A glutamate on a helix of the target, a DUF7674 domain-containing protein from Enterobacterales, is the most distinctive residue of this site: the starting nanobody wraps its CDR2 loop around it and offers it a run of hydrogen bonds.

Target sequence: MNKRIQEYVEELASFSDEISAELSTSVEYWKPEYPPVILLFSQLGKAIVRSILNLDENNKRILFQYIEAGMISDNDELAVAVATGLVEALVTATDDNQYLWEIIEKELGEKSKEHALAWKDFGQ

Starting nanobody: EVQLVESGGGLVQPGGSLRLSCAASGFKVSAKMMSWVRQAPGKGLEWIGRIGILGTLYYNPSLKSLVTISRDNSKNTLYLQMNSLRAEDTATYYCATGLSSGRLGLTFAYWGQGTTVTVSS

Predicted structure:
Amino acid sequence: MNKRIQEYVEELASFSDEISAELSTSVEYWKPEYPPVILLFSQLGKAIVRSILNLDENNKRILFQYIEAGMISDNDELAVAVATGLVEALVTATDDNQYLWEIIEKELGEKSKEHALAWKDFGQ
Amino acid sequence: EVQLVESGGGLVQPGGSLRLSCAASGFKVSAKMMSWVRQAPGKGLEWIGRIGILGTLYYNPSLKSLVTISRDNSKNTLYLQMNSLRAEDTATYYCATGLSSGRLGLTFAYWGQGTTVTVSS
Repeated sequence: MNKRIQEYVEELASFSDEISAELSTSVEYWKPEYPPVILLFSQLGKAIVRSILNLDENNKRILFQYIEAGMISDNDELAVAVATGLVEALVTATDDNQYLWEIIEKELGEKSKEHALAWKDFGQ
Repeated sequence: EVQLVESGGGLVQPGGSLRLSCAASGFKVSAKMMSWVRQAPGKGLEWIGRIGILGTLYYNPSLKSLVTISRDNSKNTLYLQMNSLRAEDTATYYCATGLSSGRLGLTFAYWGQGTTVTVSS
């Protein structure tokens, strides 16, 4: 696993026990190897949706700023993993819950929102 | 049942070194972010640092040069190595895990009972 990606997912996990548990479960399943990067980011995106209502407003805002920072990263592998793994999972995990989608859409940064809306349109 | 038991505290001279241990049971130390926190007499809690699930280390910048966090997964134990100890490092040292609120908060779900370090003047 790329060091930039490792640091990114460790920091992402610091936002909630739900995200942390998902990271731990994936790491344990794939031992002694690292989890496939796109799959891991998809799993973490789903964990974010599961925990979104339990985050206070400030932590939620900081979390989504951190996702946006990943979207615009100069590390191509990280930026792709955030876009195609994590952000697309936010969309898919809220397909049948408009209330959760509205919370997430409100919090998404510029590049994250652009990608998420394009993904919703493409999946039609 | 999640339990954390710190040990290795005691009396140490200024300039000395000490390694604290945190024996965990009821979970694997590799499966959670694990933190060290301290509380000097009459003071608030001070976060020392953490080790993440993938082994990434984060330290309080003011303590970074004095401490090293490590873990031994085979012994299910977290360690805090402290060097160049000063009188102001006198405190009760805790290991903690589980996020009960907020990123980098001091409101962990599980705490040890602590081990006391006294740096003699």

That glutamate is target E10. Nearby, binder R50 and R103 form salt bridges with target E11. Numbering is sequential along each chain and follows no antibody scheme. All structures and binding effects here are computed estimates that experiments would have to confirm.

## Trial 1: G52K+Y58W

Is G52K+Y58W predicted to be affinity-enhancing, affinity-reducing or affinity-neutral? Strongly affinity-reducing. In the starting design, the first incumbent, binder G52 grazes target E10, and binder Y58 lightly brushes target E7, E10 and E11. With both CDR2 side chains enlarged, the nanobody cannot be placed reliably. Crowding is plausible, but this trial cannot separate the swaps.

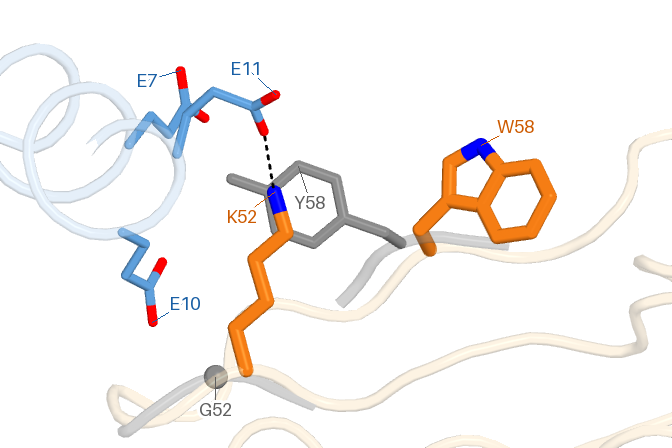
G52K+Y58W near target E7, E10 and E11, with old side chains gray, new ones orange and target residues blue. The close-ups each come from a single predicted structure, whose polar contacts are dashed; the text counts only contacts that most of the models share.

## Trial 2: I53N+G98D

Is predicted binding preserved in the I53N+G98D variant? No, it is greatly reduced. Binder I53 in CDR2 rests against target S20, L23 and S24, while G98 in CDR3 just reaches target D17. The variant has no dependable structure. Asparagine may suit the leucine contact poorly, and aspartate may repel D17, so either swap could be responsible.

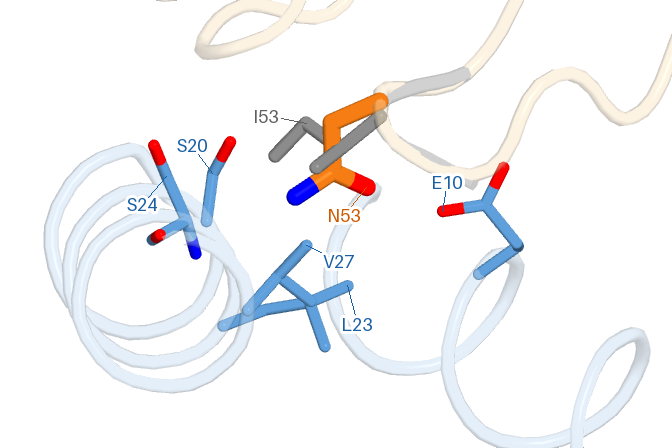
I53N laid onto the earlier design's pose, with target E10, S20, L23, S24 and V27.

## Trial 3: L99Q

Is L99Q expected to let the binder engage the target more strongly? No, about as strongly, so the incumbent stays. Leucine at this CDR3 position lies against target S14 and S16. Glutamine gives up that packing but keeps the backbone hydrogen bond to target D17, suggesting that leucine itself is not essential.

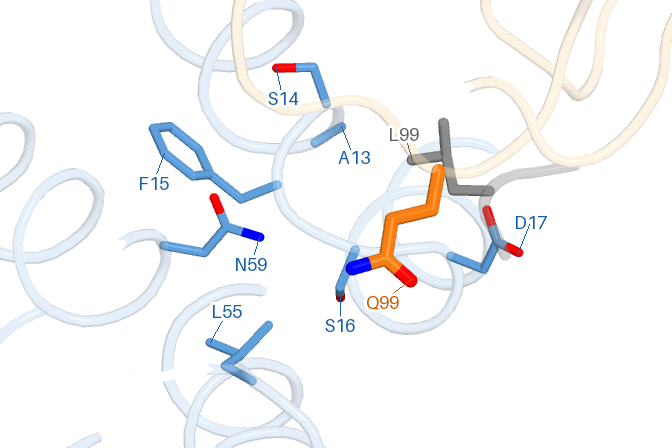
L99Q with target S14, S16, D17 and their neighbours.

## Trial 4: L54V

Does L54V enhance, reduce or leave unchanged the computed affinity? It reduces it. Binder L54 in CDR2 contacts target Q6, E10, V27 and Y34, with backbone hydrogen bonds to Q6 and E10. Valine is also nonpolar, but it is shorter and branches nearer the backbone. It may fail to span this patch, although the variant's placement is too uncertain to tell.

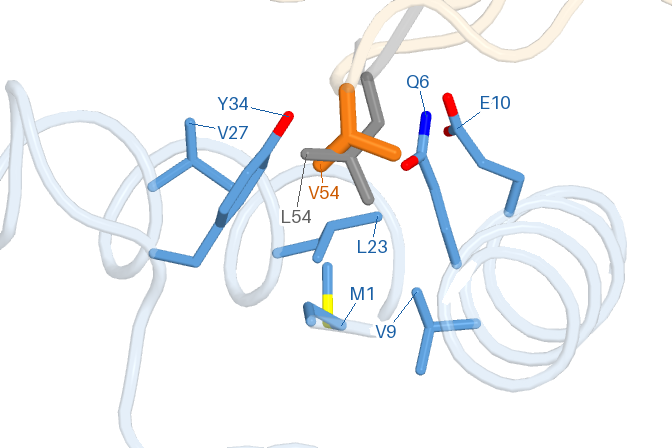
L54V among target Q6, E10, L23, V27 and Y34.

## Trial 5: G52K

Does modelled binding survive G52K alone? No, it falls sharply. Binder G52 sits just beside target E10, and lysine there leaves no trustworthy bound arrangement, even without Y58W. A positive charge looks attractive next to glutamate, but the loop probably needs glycine's small size or backbone freedom.

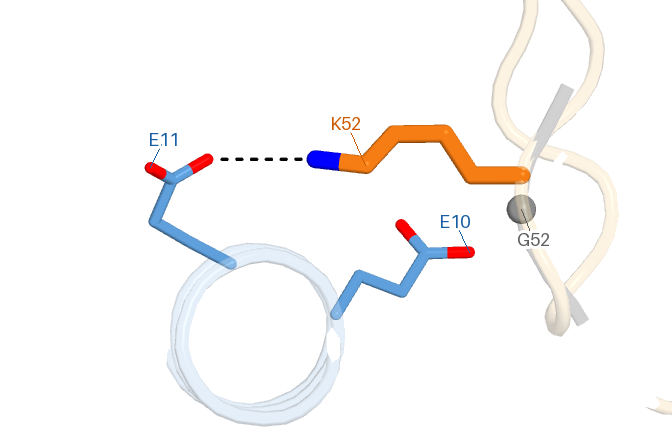
G52K beside target E10 and E11.

## Trial 6: T56I

Will T56I give a stronger predicted hold on the target? Yes, a stronger one, and this variant becomes the incumbent. Threonine in CDR2 touches only target E10. Isoleucine sacrifices the side-chain hydrogen bond, keeps the backbone one, and spreads across target K3, Q6, E7 and E10.

Long polar side chains have carbon stems that a nonpolar group can cover. That broader packing apparently outweighs the losses, which include binder L54's backbone bond to target Q6 and its contact with target V27.

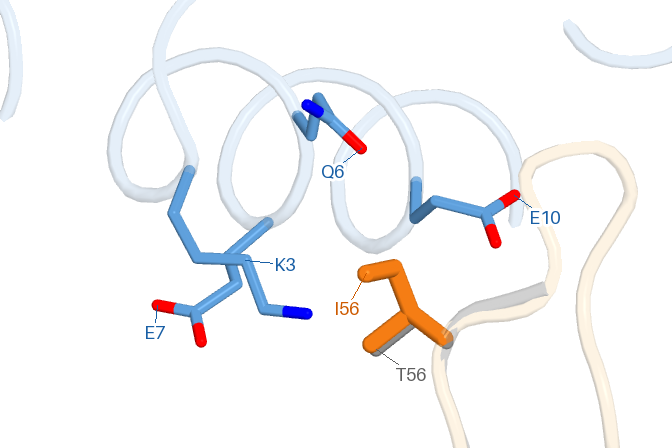
T56I with target K3, Q6, E7 and E10.

## Trial 7: G52R

How is G52R categorised in the prediction: enhancing, reducing or neutral for affinity? Reducing, by a wide margin. Glycine's faint contact with target E10 again gives way to an unresolved complex. Arginine behaves like lysine, supporting the inference that this position cannot house a long, positive side chain.

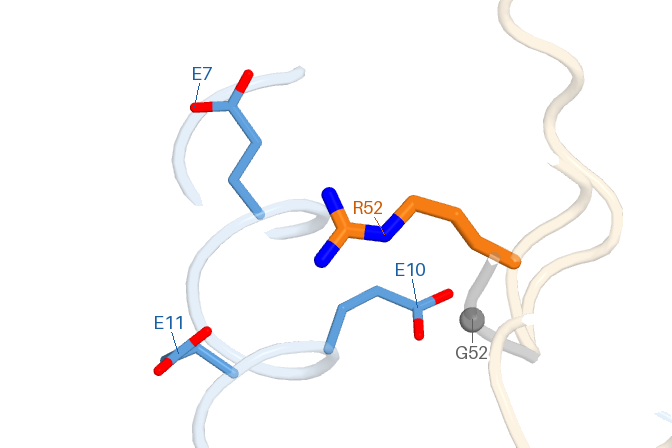
G52R near target E7, E10 and E11.

## Trial 8: M33F+Y58L

Is computed binding preserved with M33F+Y58L? Preserved and improved, so both swaps join T56I in the incumbent. In CDR1, methionine meets target A13 and S14, whereas phenylalanine also reaches E10 and S20. Binder Y58 only skims target E7 and E11, and leucine there makes no lasting contact. Binder L54 loses touch with target Y34. The ring's wider coverage is a plausible explanation, but neither swap is tested alone.

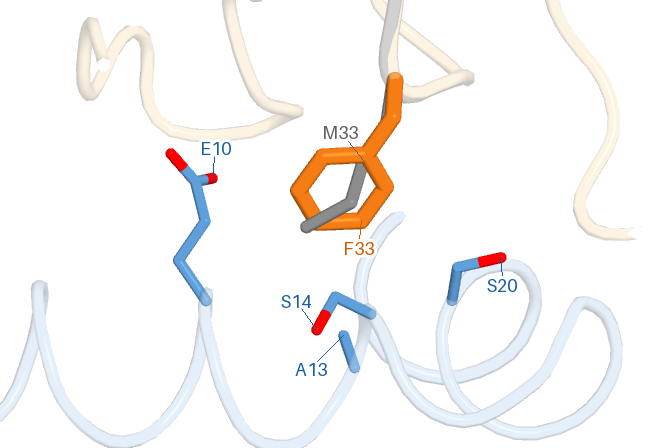
M33F with target E10, A13, S14 and S20.

## Trial 9: L99V+G102R+R103G

Is L99V+G102R+R103G predicted to make the binder engage more strongly? Yes, more strongly, and all three CDR3 swaps enter the incumbent. In effect, the arginine moves one position. At 103 it pairs with target E11 and leans on F15. At 102 it does both, and also hydrogen-bonds to target S14, meets I62 and makes backbone bonds to N58 and N59. Binder G103 has no stable contact.

Binder V99 keeps leucine's contacts with target S14 and D17 and adds S16. Elsewhere, binder A31 gains a backbone bond to target S24, while binder L54 and I56 pick up target Y34 and K3, respectively. A better-seated arginine may explain the gain, though the credit belongs to the set.

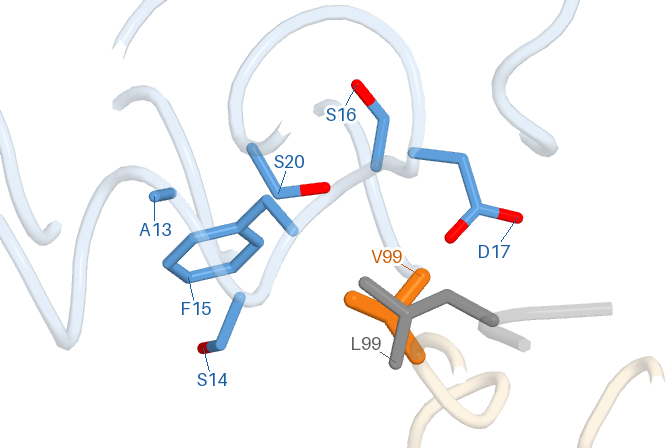
L99V with target S14, S16, D17 and nearby residues.

## Trial 10: A31S+K32R+A109K

Is A31S+K32R+A109K expected to raise, lower or maintain affinity? It is expected to lower it. In CDR1, serine at 31 loses the backbone bond to target S24. Binder positions 32 and 109 make no persistent contact before or after. Binder V99 also slips from target S14 and S16, and binder R102 loses its bond to target N58, hinting at an indirect shift in CDR3.

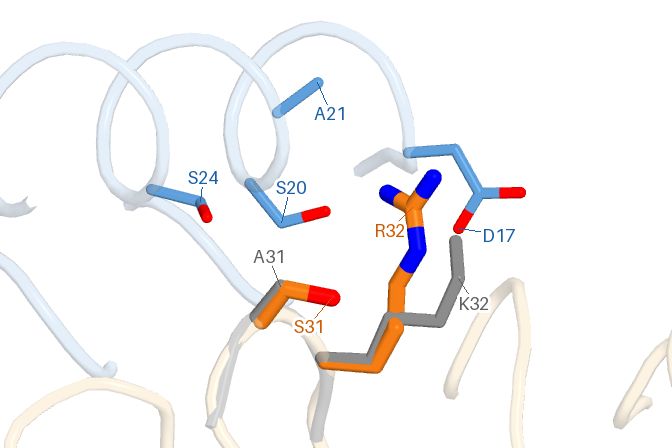
A31S+K32R near target D17, S20, A21 and S24.

## Trial 11: I56Y+R102Y

Does I56Y+R102Y preserve predicted binding? No, it is reduced. Binder Y56 keeps the backbone bond to target E10 and trades contact with target K3 for Q6. Binder Y102 still covers target F15 and I62, but the E11 salt bridge and the bonds to S14, N58 and N59 disappear. Losing that polar network is a likely cost, though I56Y may contribute.

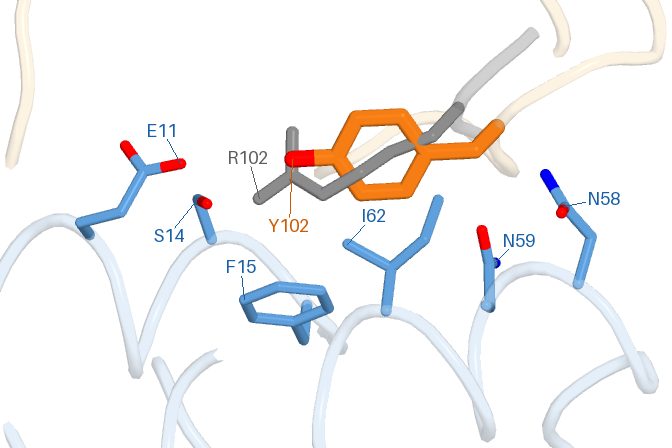
R102Y with target E11, S14, F15, N58, N59 and I62.

## Trial 12: I53D+R102H+L104F

Will I53D+R102H+L104F strengthen modelled engagement? No, it becomes far weaker, and no credible complex emerges. Aspartate puts a charge where binder I53 meets target L23, while histidine lacks the reach and dependable charge that binder R102 offers target E11. Binder L104 in CDR3 has only a glancing contact with target D56 to lose. The individual costs remain unknown.

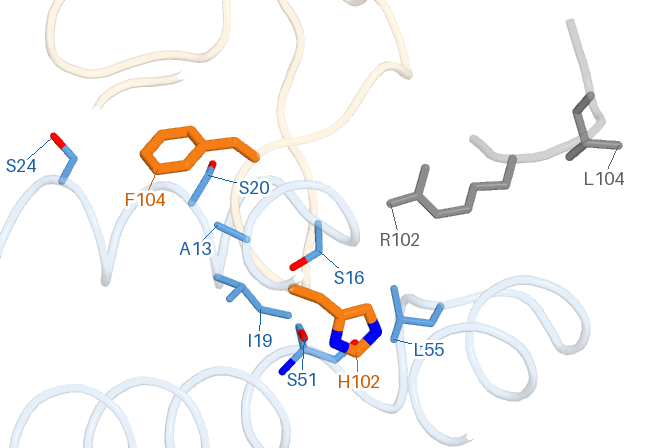
R102H+L104F laid onto the earlier design's pose, with target A13, S16, I19, S20 and S24.

## Trial 13: A31S+L104D

Is A31S+L104D computed to be affinity-enhancing, affinity-reducing or affinity-neutral? Affinity-neutral, and the incumbent stays. This time binder S31 keeps the backbone bond to target S24, so serine need not break it. Binder D104 loses leucine's slight contact with target D56. Binder R102 gives up its links to target N58, N59 and I62 but retains the E11 salt bridge, suggesting that those outer contacts are more dispensable.

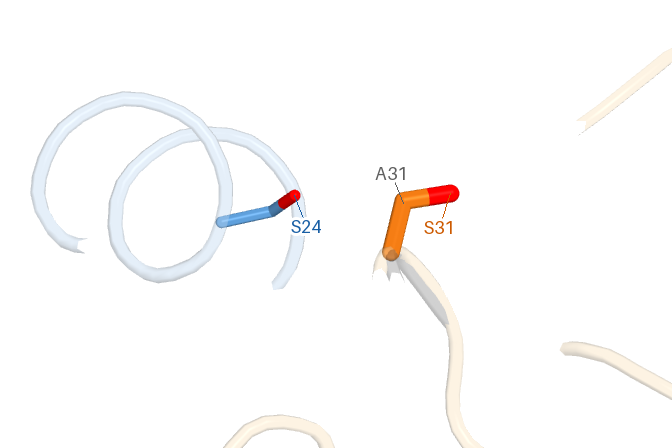
A31S beside target S24.

## Trial 14: M34I+S101G+A109K

Is expected binding maintained with M34I+S101G+A109K? No, it is reduced. Glycine at 101 in CDR3 removes serine's hydrogen bonds to target D56 and N59. Binder positions 34 and 109 stay off the interface, yet binder A31 loses its bond to target S24, and binder V99 its packing against target S14 and S16. Either the missing serine or an indirect change in the loops could be responsible.

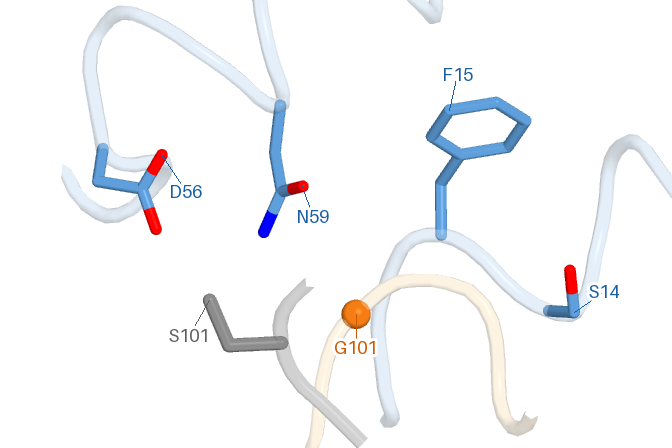
S101G with target S14, F15, D56 and N59.

## Trial 15: S101G

Is S101G alone predicted to make the binder hold on more strongly? No, about as strongly, and the swap is not kept. The hydrogen bonds to target D56 and N59 vanish at little apparent cost, perhaps because water can replace them. This points to M34I, A109K or the combination as the source of the previous loss.

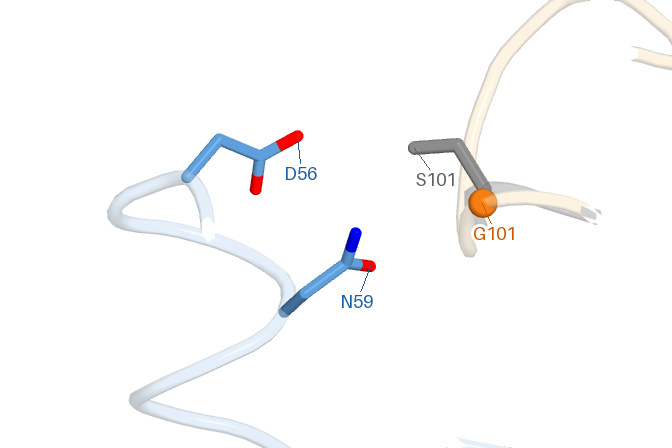
S101G beside target D56 and N59.

## Trial 16: K32R+S100T+S101G

Does K32R+S100T+S101G enhance, reduce or maintain modelled affinity? It roughly maintains it, leaving the incumbent in place. Binder R32 finds no steady partner, T100 merely brushes target S14, and G101 again drops serine's bonds. Binder R102 gains packing against target N59, while binder L54 loses target Y34.

Since K32R, A31S and S101G each appear in neutral variants, suspicion for trials 10 and 14 falls on their shared A109K. It is never tested alone, and no direct contact explains its effect.

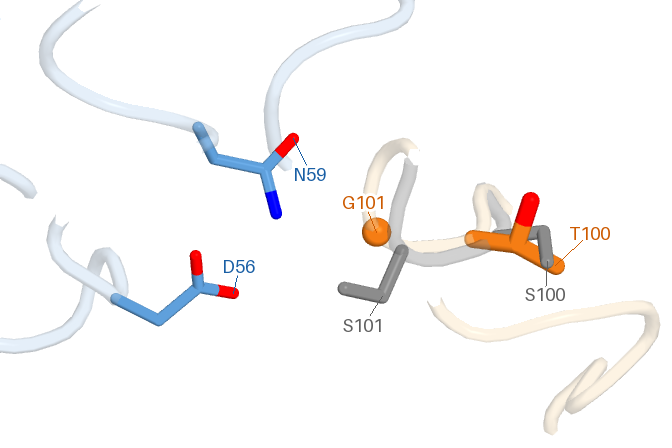
S100T+S101G near target D56 and N59.

## What this target wants

The best design is the incumbent from trial 9, carrying M33F+T56I+Y58L+L99V+G102R+R103G. It is predicted to bind far better than the start, with moderate confidence in the modelled interface.

Final sequence: EVQLVESGGGLVQPGGSLRLSCAASGFKVSAKFMSWVRQAPGKGLEWIGRIGILGILLYNPSLKSLVTISRDNSKNTLYLQMNSLRAEDTATYYCATGVSSRGLGLTFAYWGQGTTVTVSS

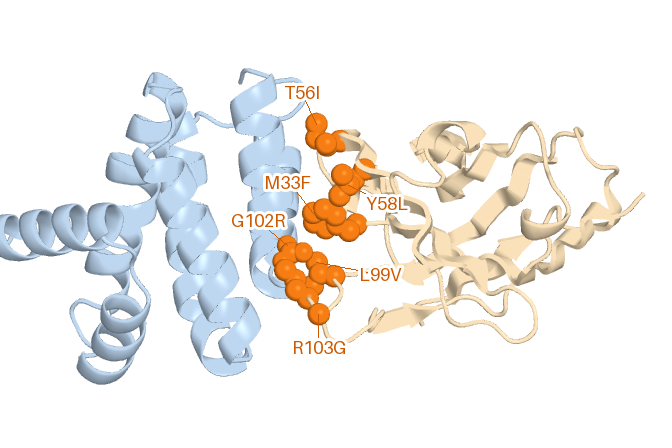
The whole final complex, with the target pale blue, the binder pale orange and side chains that differ from the start as orange spheres.

The predictions favor a CDR2 that holds target E10 through backbone hydrogen bonds and surrounds it with nonpolar side chains: binder I53 against target L23, L54 reaching target Y34, and I56 across target K3 and E7. They also favor arginines at binder 50 and 102 to pair with target E11. Binder F33 over target A13 and S14, and V99 along target S14, S16 and D17, complete the interface, although F33, V99 and R102 arrive only in combined swaps. Position 99 also tolerates glutamine, and 101 tolerates glycine.

The clearest things to avoid are lysine or arginine in place of binder G52, and valine in place of L54. Combined swaps also argue, less directly, against asparagine or aspartate at 53, tyrosine or histidine at 102, and lysine at 109. Although the site is acidic, positive charge appears to help predicted binding only where the side chain has room to reach a partner.